# Minibinder mutations against a hemerythrin-like protein from Rhodospirillales

Target, a hemerythrin-like domain-containing protein (possibly one domain of it): MPITWREQMSVGIEEVDNDHRRLIDIINDFENSAQRGGGQVPDENMRSTLRRLQQYARDHFAREEKMQGKAQYAGMAENRIQHVLLLDSLNDFIVRFGEGKLGPGKVATDKMTEFLRRWLVDHILKVDLKMKGQIKLSG

Starting minibinder, 70 residues: QIKFNLDFSSKEAAKESLREILSSFRSYLRSRDDDDDIDEIFEQMDFYAPEMVEVAKNLSEDEIDDIFSQ

Modelled complex:
Amino acid sequence: MPITWREQMSVGIEEVDNDHRRLIDIINDFENSAQRGGGQVPDENMRSTLRRLQQYARDHFAREEKMQGKAQYAGMAENRIQHVLLLDSLNDFIVRFGEGKLGPGKVATDKMTEFLRRWLVDHILKVDLKMKGQIKLSG
Amino acid sequence: QIKFNLDFSSKEAAKESLREILSSFRSYLRSRDDDDDIDEIFEQMDFYAPEMVEVAKNLSEDEIDDIFSQ
């Protein structure tokens, strides 16, 4: 089931909201690739999508950290810690998926999709929503 | 359940505490069973993150970067 952007996900910062929408798009692309797969899991389309997701997540976290540092956001250390743990867990799951360790066929793609959904929700709700109203770009 | 002896008596002790916690989390990831519940991964993050945040409050961004650079 695809993830749909909801207004409740907005952190009030256009650049961050756009990154989150793009992350949603990439996760939905993974699910679509799994549905269209040629019977061998993991396949090249799914692997490529997960590598894109991983790279975009790194870039997104770097953009957030730069913004938070510039604004002297009080939660920056916590955010930095959460980003490291999220990236480590994402890498572990992607590697296990690529090695066939998450089970056969649909079982593996369902597990990966469930992880990605939880991963995104934890990032937005536990980390990024905390900075709503806390980052000020004064003119 | 692992417990860490956090040491904030100096910047170097705090940095070593952060390294230890991070290394422990990464070791958990490497050693976890393939059929572990996804909820366990997020429960482990909820366990490790507060310990790391508590230590990191005593460090500068540059000191934290040194540790996360692997």

The site was mostly helical. The target presented hydrophobic side chains, including Ile81, Leu85, Phe93, Phe115 and Trp119, among charged ones such as Arg80, Asp88, Asp92, Arg96 and Arg118. The binder met them with three helices and a loop. All structures and binding effects were computed, and none was tested experimentally. Each round was built on the running best and compared with it.

## The hydrophobic face and the binder loop

Round 1 introduced p.Met52Phe in helix 2, where methionine lay against target Ile81 and Leu85. The mutation was predicted to weaken binding greatly. Phenylalanine kept both partners, but binder Val53 lost target Ile81 and binder Glu61 lost its salt bridge. A rigid ring may have fitted less well than flexible methionine.

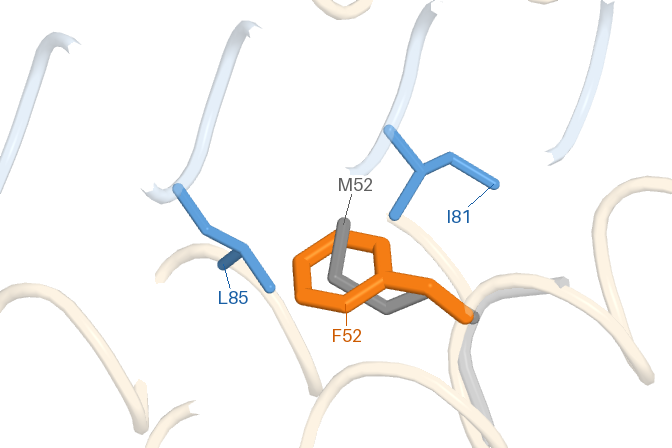
Binder p.Met52Phe beside target Ile81 and Leu85, with the old side chain gray, the new one orange and target residues blue. The close-ups each come from a single predicted structure, whose polar contacts are dashed; a bond that most other predictions lack is treated as absent in the text.

Round 2 combined p.Leu29Ala and p.Arg32Leu. Leu29, in helix 1, contacted target Asp88, Ser89 and Asp92, while Arg32, in the loop, paired with Asp92 and touched Phe93 and Arg96. The variant was far inferior by the score. Alanine only grazed the target, and leucine kept just a backbone hydrogen bond to Arg96. Lost packing, lost charge pairing or both could have been responsible.

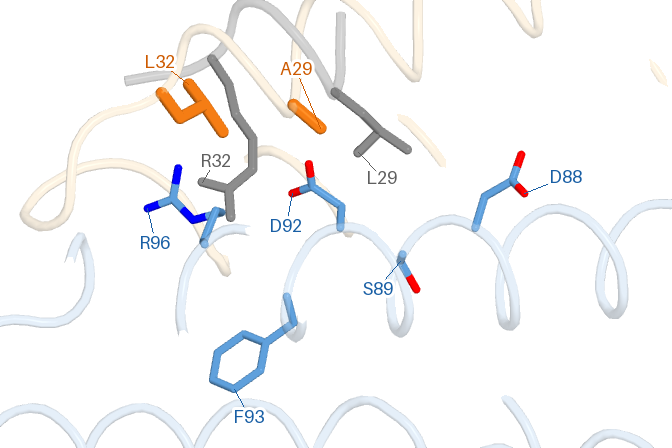
Binder p.Leu29Ala and p.Arg32Leu with target Asp88, Ser89, Asp92, Phe93 and Arg96.

In round 3, p.Ile38Val shortened a helix 2 residue resting on target Phe93, Glu114 and Phe115. It was predicted to be neutral. Valine reached the same partners, suggesting that the extra carbon was dispensable.

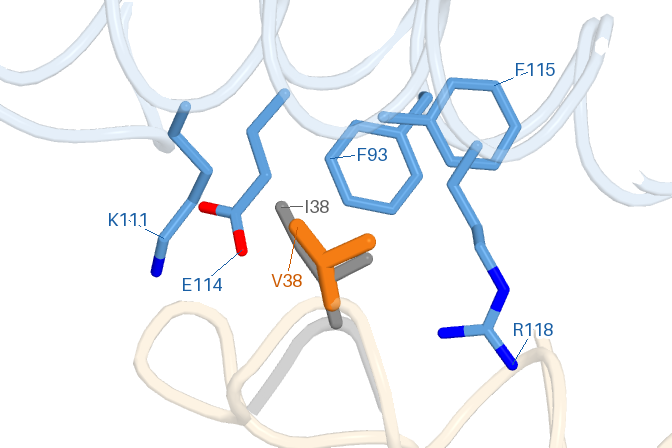
Binder p.Ile38Val near target Phe93, Glu114 and Phe115.

Round 4 tested p.Phe42Trp, at a helix 2 position contacting target Phe115, Arg118, Trp119 and Asp122. The calculation showed no clear preference. Tryptophan retained these neighbors and added a hydrogen bond to Asp122, perhaps offset by small rearrangements elsewhere.

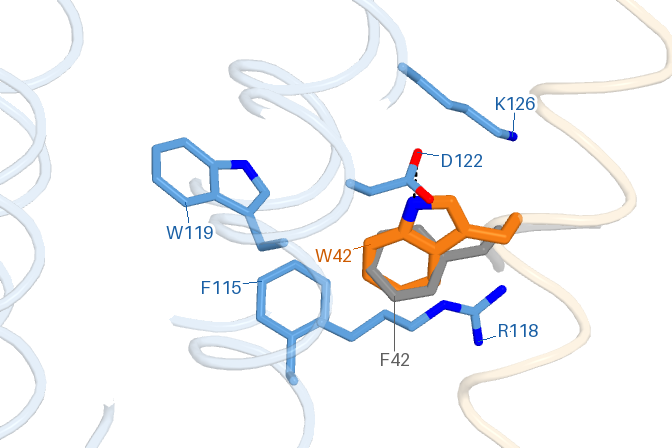
Binder p.Phe42Trp among target Phe115, Arg118, Trp119 and Asp122.

Round 5 paired p.Phe25Trp in helix 1 with p.Ala56Glu in helix 2. Phe25 sat against target Leu85, and Ala56 brushed Ile81. The calculation strongly disfavored the pair and could not place the binder reliably. A larger ring or a charge beside a hydrophobic surface might have been to blame, but the two were not separated.

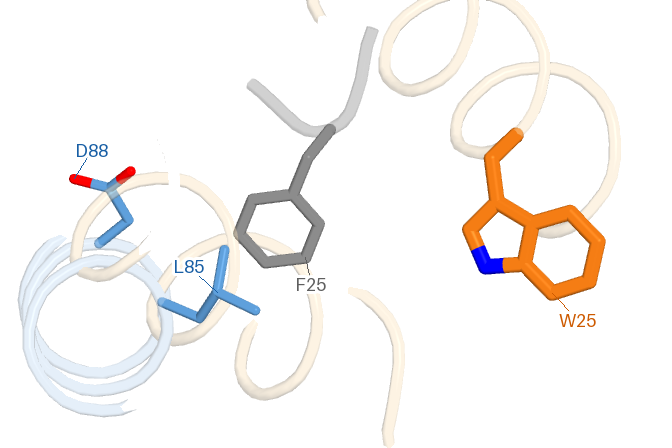
Binder p.Phe25Trp, overlaid on the earlier design's pose, with target Leu85 and Asp88.

In round 6, p.Arg32Glu reversed the charge of the loop residue paired with target Asp92. Predicted binding weakened sharply. Glutamate made no stable contact, the binder shifted, and its Asp34 lost target Arg96 and Lys101. Arginine had apparently helped anchor the loop despite the like charge of nearby Arg96, consistent with round 2.

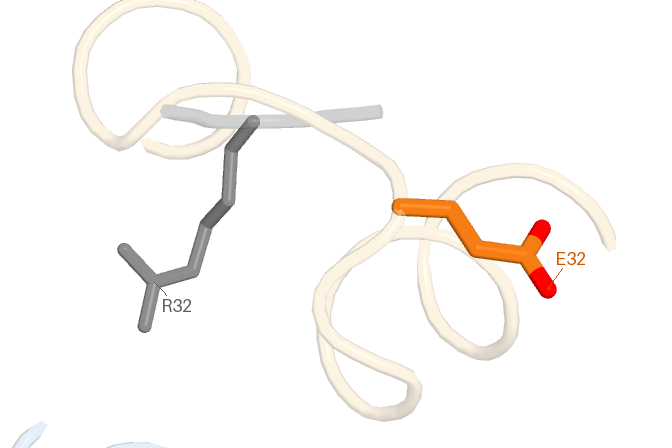
Binder p.Arg32Glu, with the old binder superimposed on the new pose.

## Helix 3, the Leu85 patch and the loop edge

Round 7 made p.Glu61Met in helix 3, where glutamate touched target Met76 and formed a salt bridge with Arg80. The mutation was predicted to strengthen binding and entered the running best. Methionine lay across Met76, Ala77 and Arg80. Nonpolar packing was probably worth more here than the ion pair, especially as binder Asp65 still paired with Arg80.

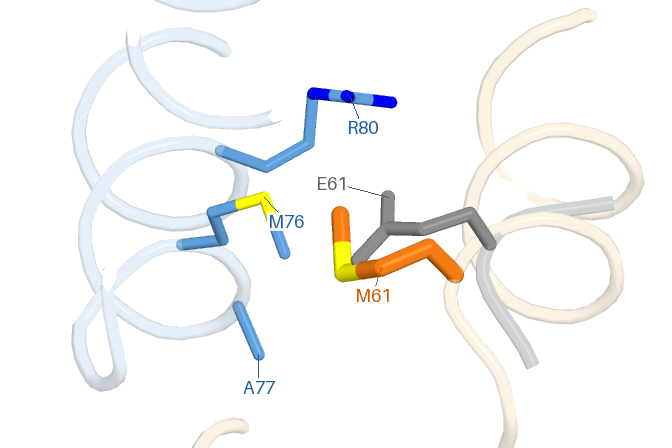
Binder p.Glu61Met with target Met76, Ala77 and Arg80.

Round 8 combined p.Phe25Leu, over target Leu85, with p.Ala49Gln, at a helix 2 residue that only skimmed target Ile81, Gln82 and Leu85. The result was much inferior by the score. Leucine still met Leu85 and glutamine reached Gln82 and Leu85, but binder Leu29 lost target Ser89, and binder Arg32 and Ile38 lost Phe93. Either mutation could have disturbed the neighboring packing.

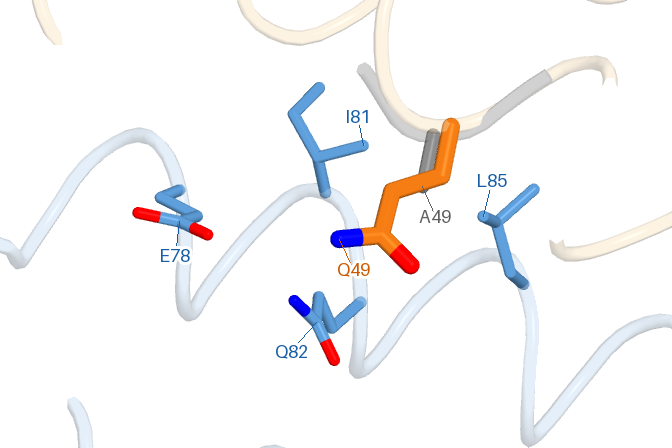
Binder p.Ala49Gln near target Glu78, Ile81, Gln82 and Leu85.

In round 9, p.Asp33Glu lengthened a loop residue in marginal contact with target Arg96. Predicted binding was essentially unchanged. Glutamate remained just as peripheral, so the added length apparently offered nothing.

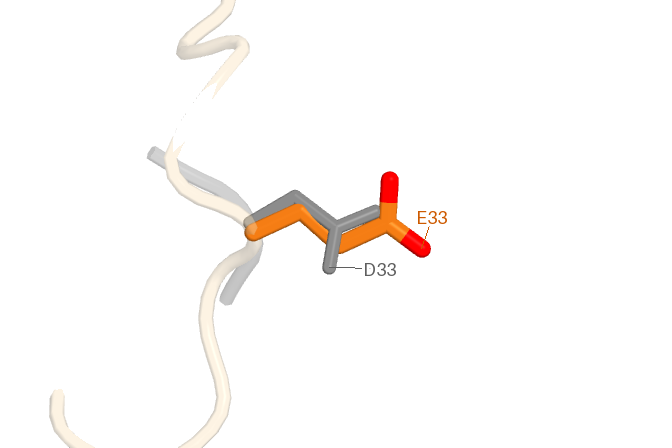
Binder p.Asp33Glu, with no target residue close enough to draw.

Round 10 applied p.Phe25Met and p.Ala56Ile to the residues lying against target Leu85 and at the edge of Ile81, respectively. The pair was predicted to be highly deleterious, and no dependable bound arrangement emerged. Both replacements were hydrophobic, which suggested that shape mattered at one or both positions.

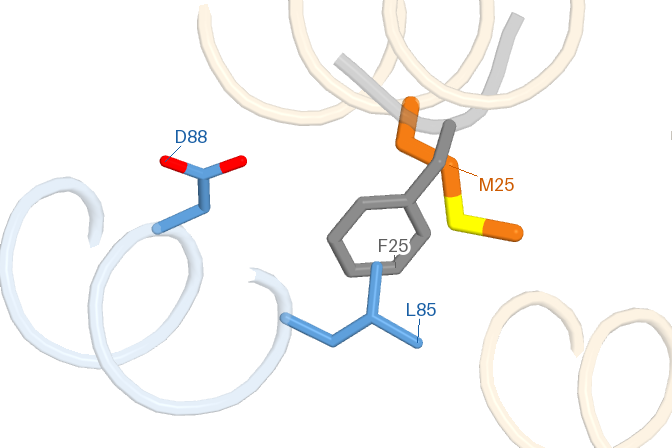
Binder p.Phe25Met, overlaid on the earlier design's pose, with target Leu85 and Asp88.

## Along helix 2

Round 11 tested p.Ile38Leu, again at the residue contacting target Phe93, Glu114 and Phe115. It was neither favored nor disfavored by the calculation. Leucine exchanged Phe93 for Lys111, and binder Arg32 and Ile41 also left Phe93. As with valine, the position seemed tolerant of different aliphatic shapes.

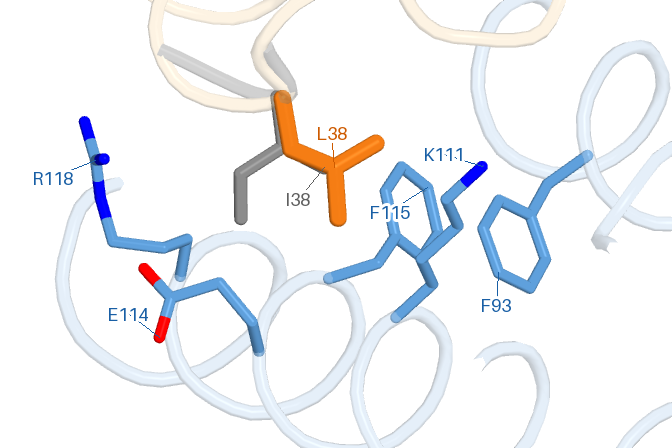
Binder p.Ile38Leu near target Phe93, Lys111, Glu114 and Phe115.

Round 12 joined p.Asp39Ser to p.Ala49Phe. Asp39 formed a salt bridge with target Arg118, while Ala49 lightly touched Ile81, Gln82 and Leu85. The combination was predicted to be neutral. Serine hardly reached the target, whereas phenylalanine covered Glu78, Ile81, Gln82 and Leu85. Gains and losses may have canceled, or neither change mattered much.

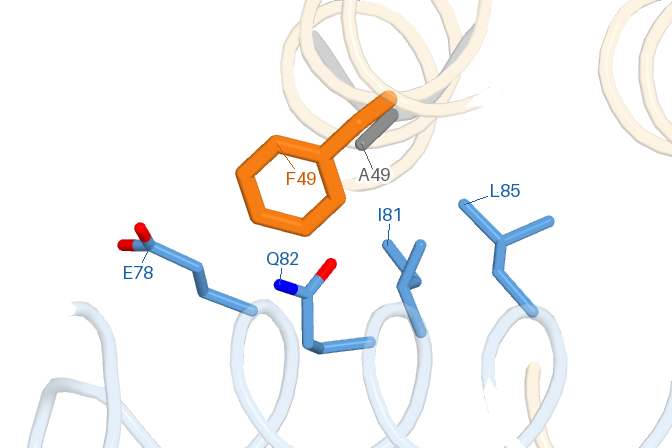
Binder p.Ala49Phe with target Glu78, Ile81, Gln82 and Leu85.

In round 13, p.Val53Ile enlarged a side chain lying on target Glu78 and Ile81. The variant was about level with the running best by the score. Isoleucine found no new partners, which probably explained the lack of effect.

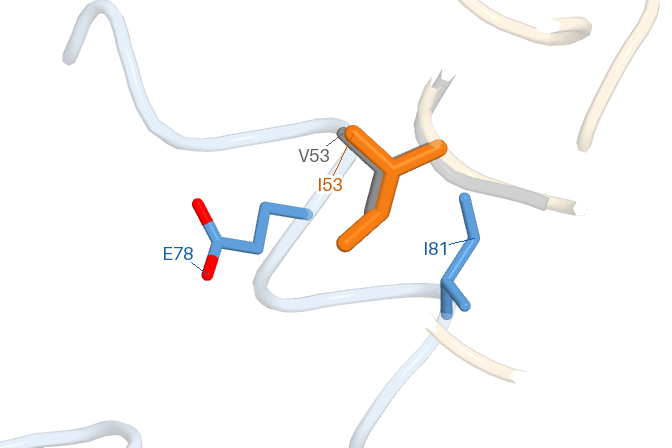
Binder p.Val53Ile beside target Glu78 and Ile81.

## Helix 1 and the Arg118 edge

Round 14 combined p.Leu18Phe, at a helix 1 position without stable target contact, and p.Asp39Ala, at the salt-bridge partner of target Arg118. The pair was predicted to be beneficial, and both mutations joined Met61 in the running best. Phenylalanine reached target Ile81 and alanine rested on Arg118, although binder Arg32, Ile38 and Ile41 lost Phe93. Extra coverage of Ile81 may have helped, as may removing an acid near target Glu114, but neither mutation was tested alone.

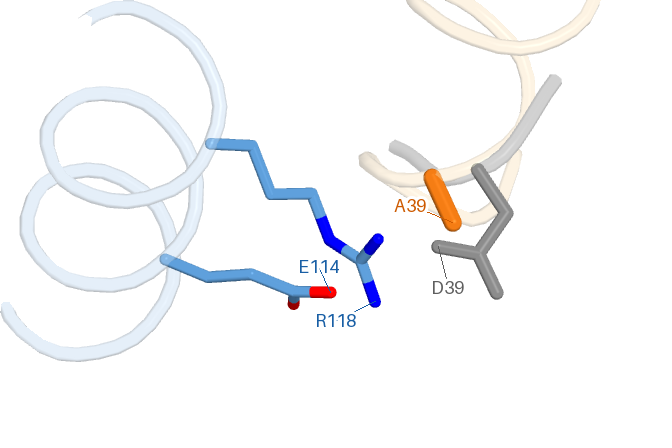
Binder p.Asp39Ala with target Glu114 and Arg118.

Round 15 introduced p.Ser23Asn at a helix 1 residue with no lasting target contact. It was predicted to be neutral. Asparagine likewise stayed clear of the target, and binder Ala39 lost target Arg118 without evident cost.

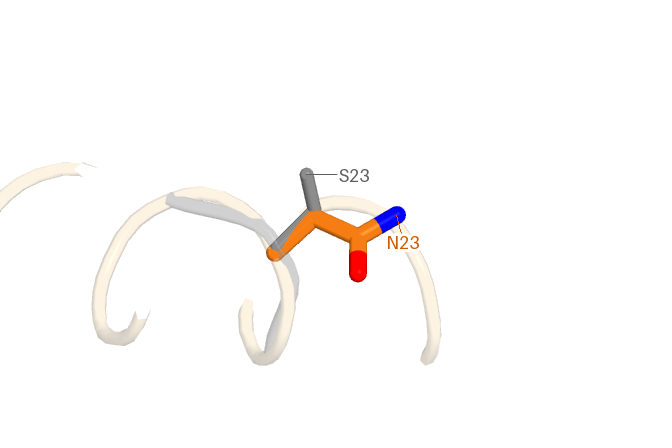
Binder p.Ser23Asn, with no target residue near enough to show.

In round 16, p.Lys15Leu replaced another helix 1 residue outside the interface. The calculation favored neither version. Leucine made no consistent target contact, so its hydrophobicity presumably had nothing to act on.

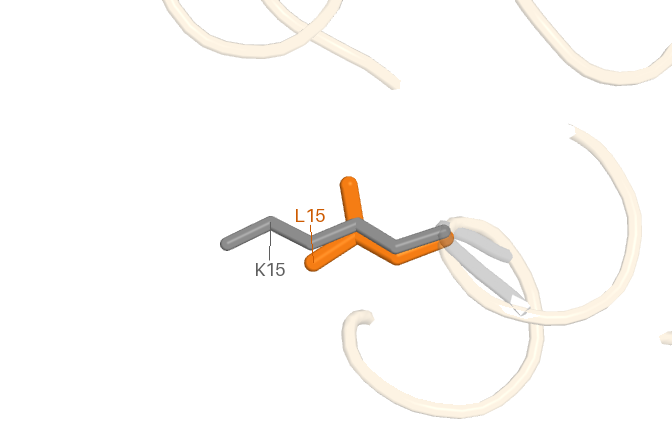
Binder p.Lys15Leu, with no target residue within drawing range.

Round 17 made p.Phe25Ser alone, removing the ring that lay on target Leu85. It was predicted to weaken binding severely. Serine scarcely reached Leu85, and binder Leu29 lost target Ser89. This isolated Phe25 as important and fitted the poor predictions for the three paired variants that replaced it. The ring probably both covered Leu85 and supported nearby binder packing.

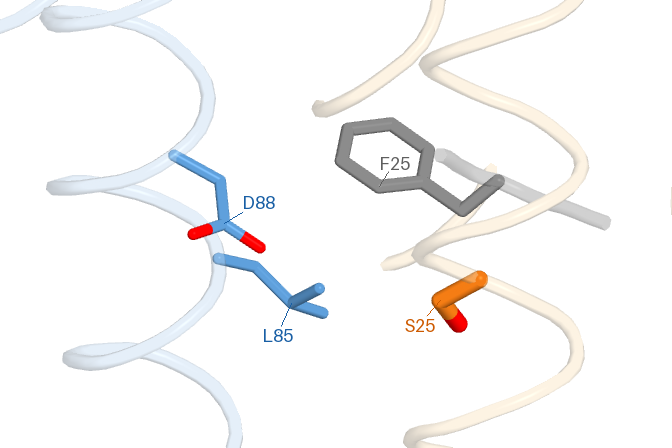
Binder p.Phe25Ser with target Leu85 and Asp88.

## The complete interface

The best design overall came from round 14 and carried p.Leu18Phe, p.Asp39Ala and p.Glu61Met. It was far superior to the start by the score, and its interface was modeled with confidence.

Final sequence: QIKFNLDFSSKEAAKESFREILSSFRSYLRSRDDDDDIAEIFEQMDFYAPEMVEVAKNLSMDEIDDIFSQ

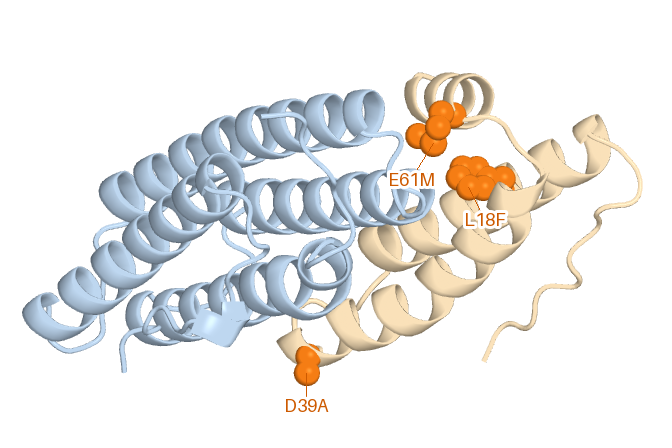
The final complex, with the target pale blue, the binder pale orange and side chains differing from the start as orange spheres.

The predictions favored close-fitting hydrophobic coverage of target Ile81 and Leu85, with phenylalanine at binder position 25 and methionine at 52. Phe18 extended this coverage, although its benefit was seen only together with Ala39. Binder Met45 and Phe68 also contributed contacts but were never varied. Over target Met76, Ala77 and Arg80, methionine was preferred to glutamate at binder position 61. Near target Phe115, binder position 38 accepted several aliphatic residues, and position 42 accepted phenylalanine or tryptophan.

Among charged contacts, the calculation favored arginine at binder position 32, opposite target Asp92, while the salt bridges from positions 39 and 61 appeared dispensable. Binder Arg26, Asp34, Asp46 and Asp65 paired with target Asp88, Arg96, Lys126 and Arg80, respectively, and were not mutated.

The predictions argued against replacing binder Phe25, placing phenylalanine at 52 or reversing the charge at 32. Shrinking Leu29 and enlarging Ala56 warranted caution, though both were tried only alongside other suspect mutations. The changes at peripheral binder positions 15, 23 and 33 brought no predicted gain.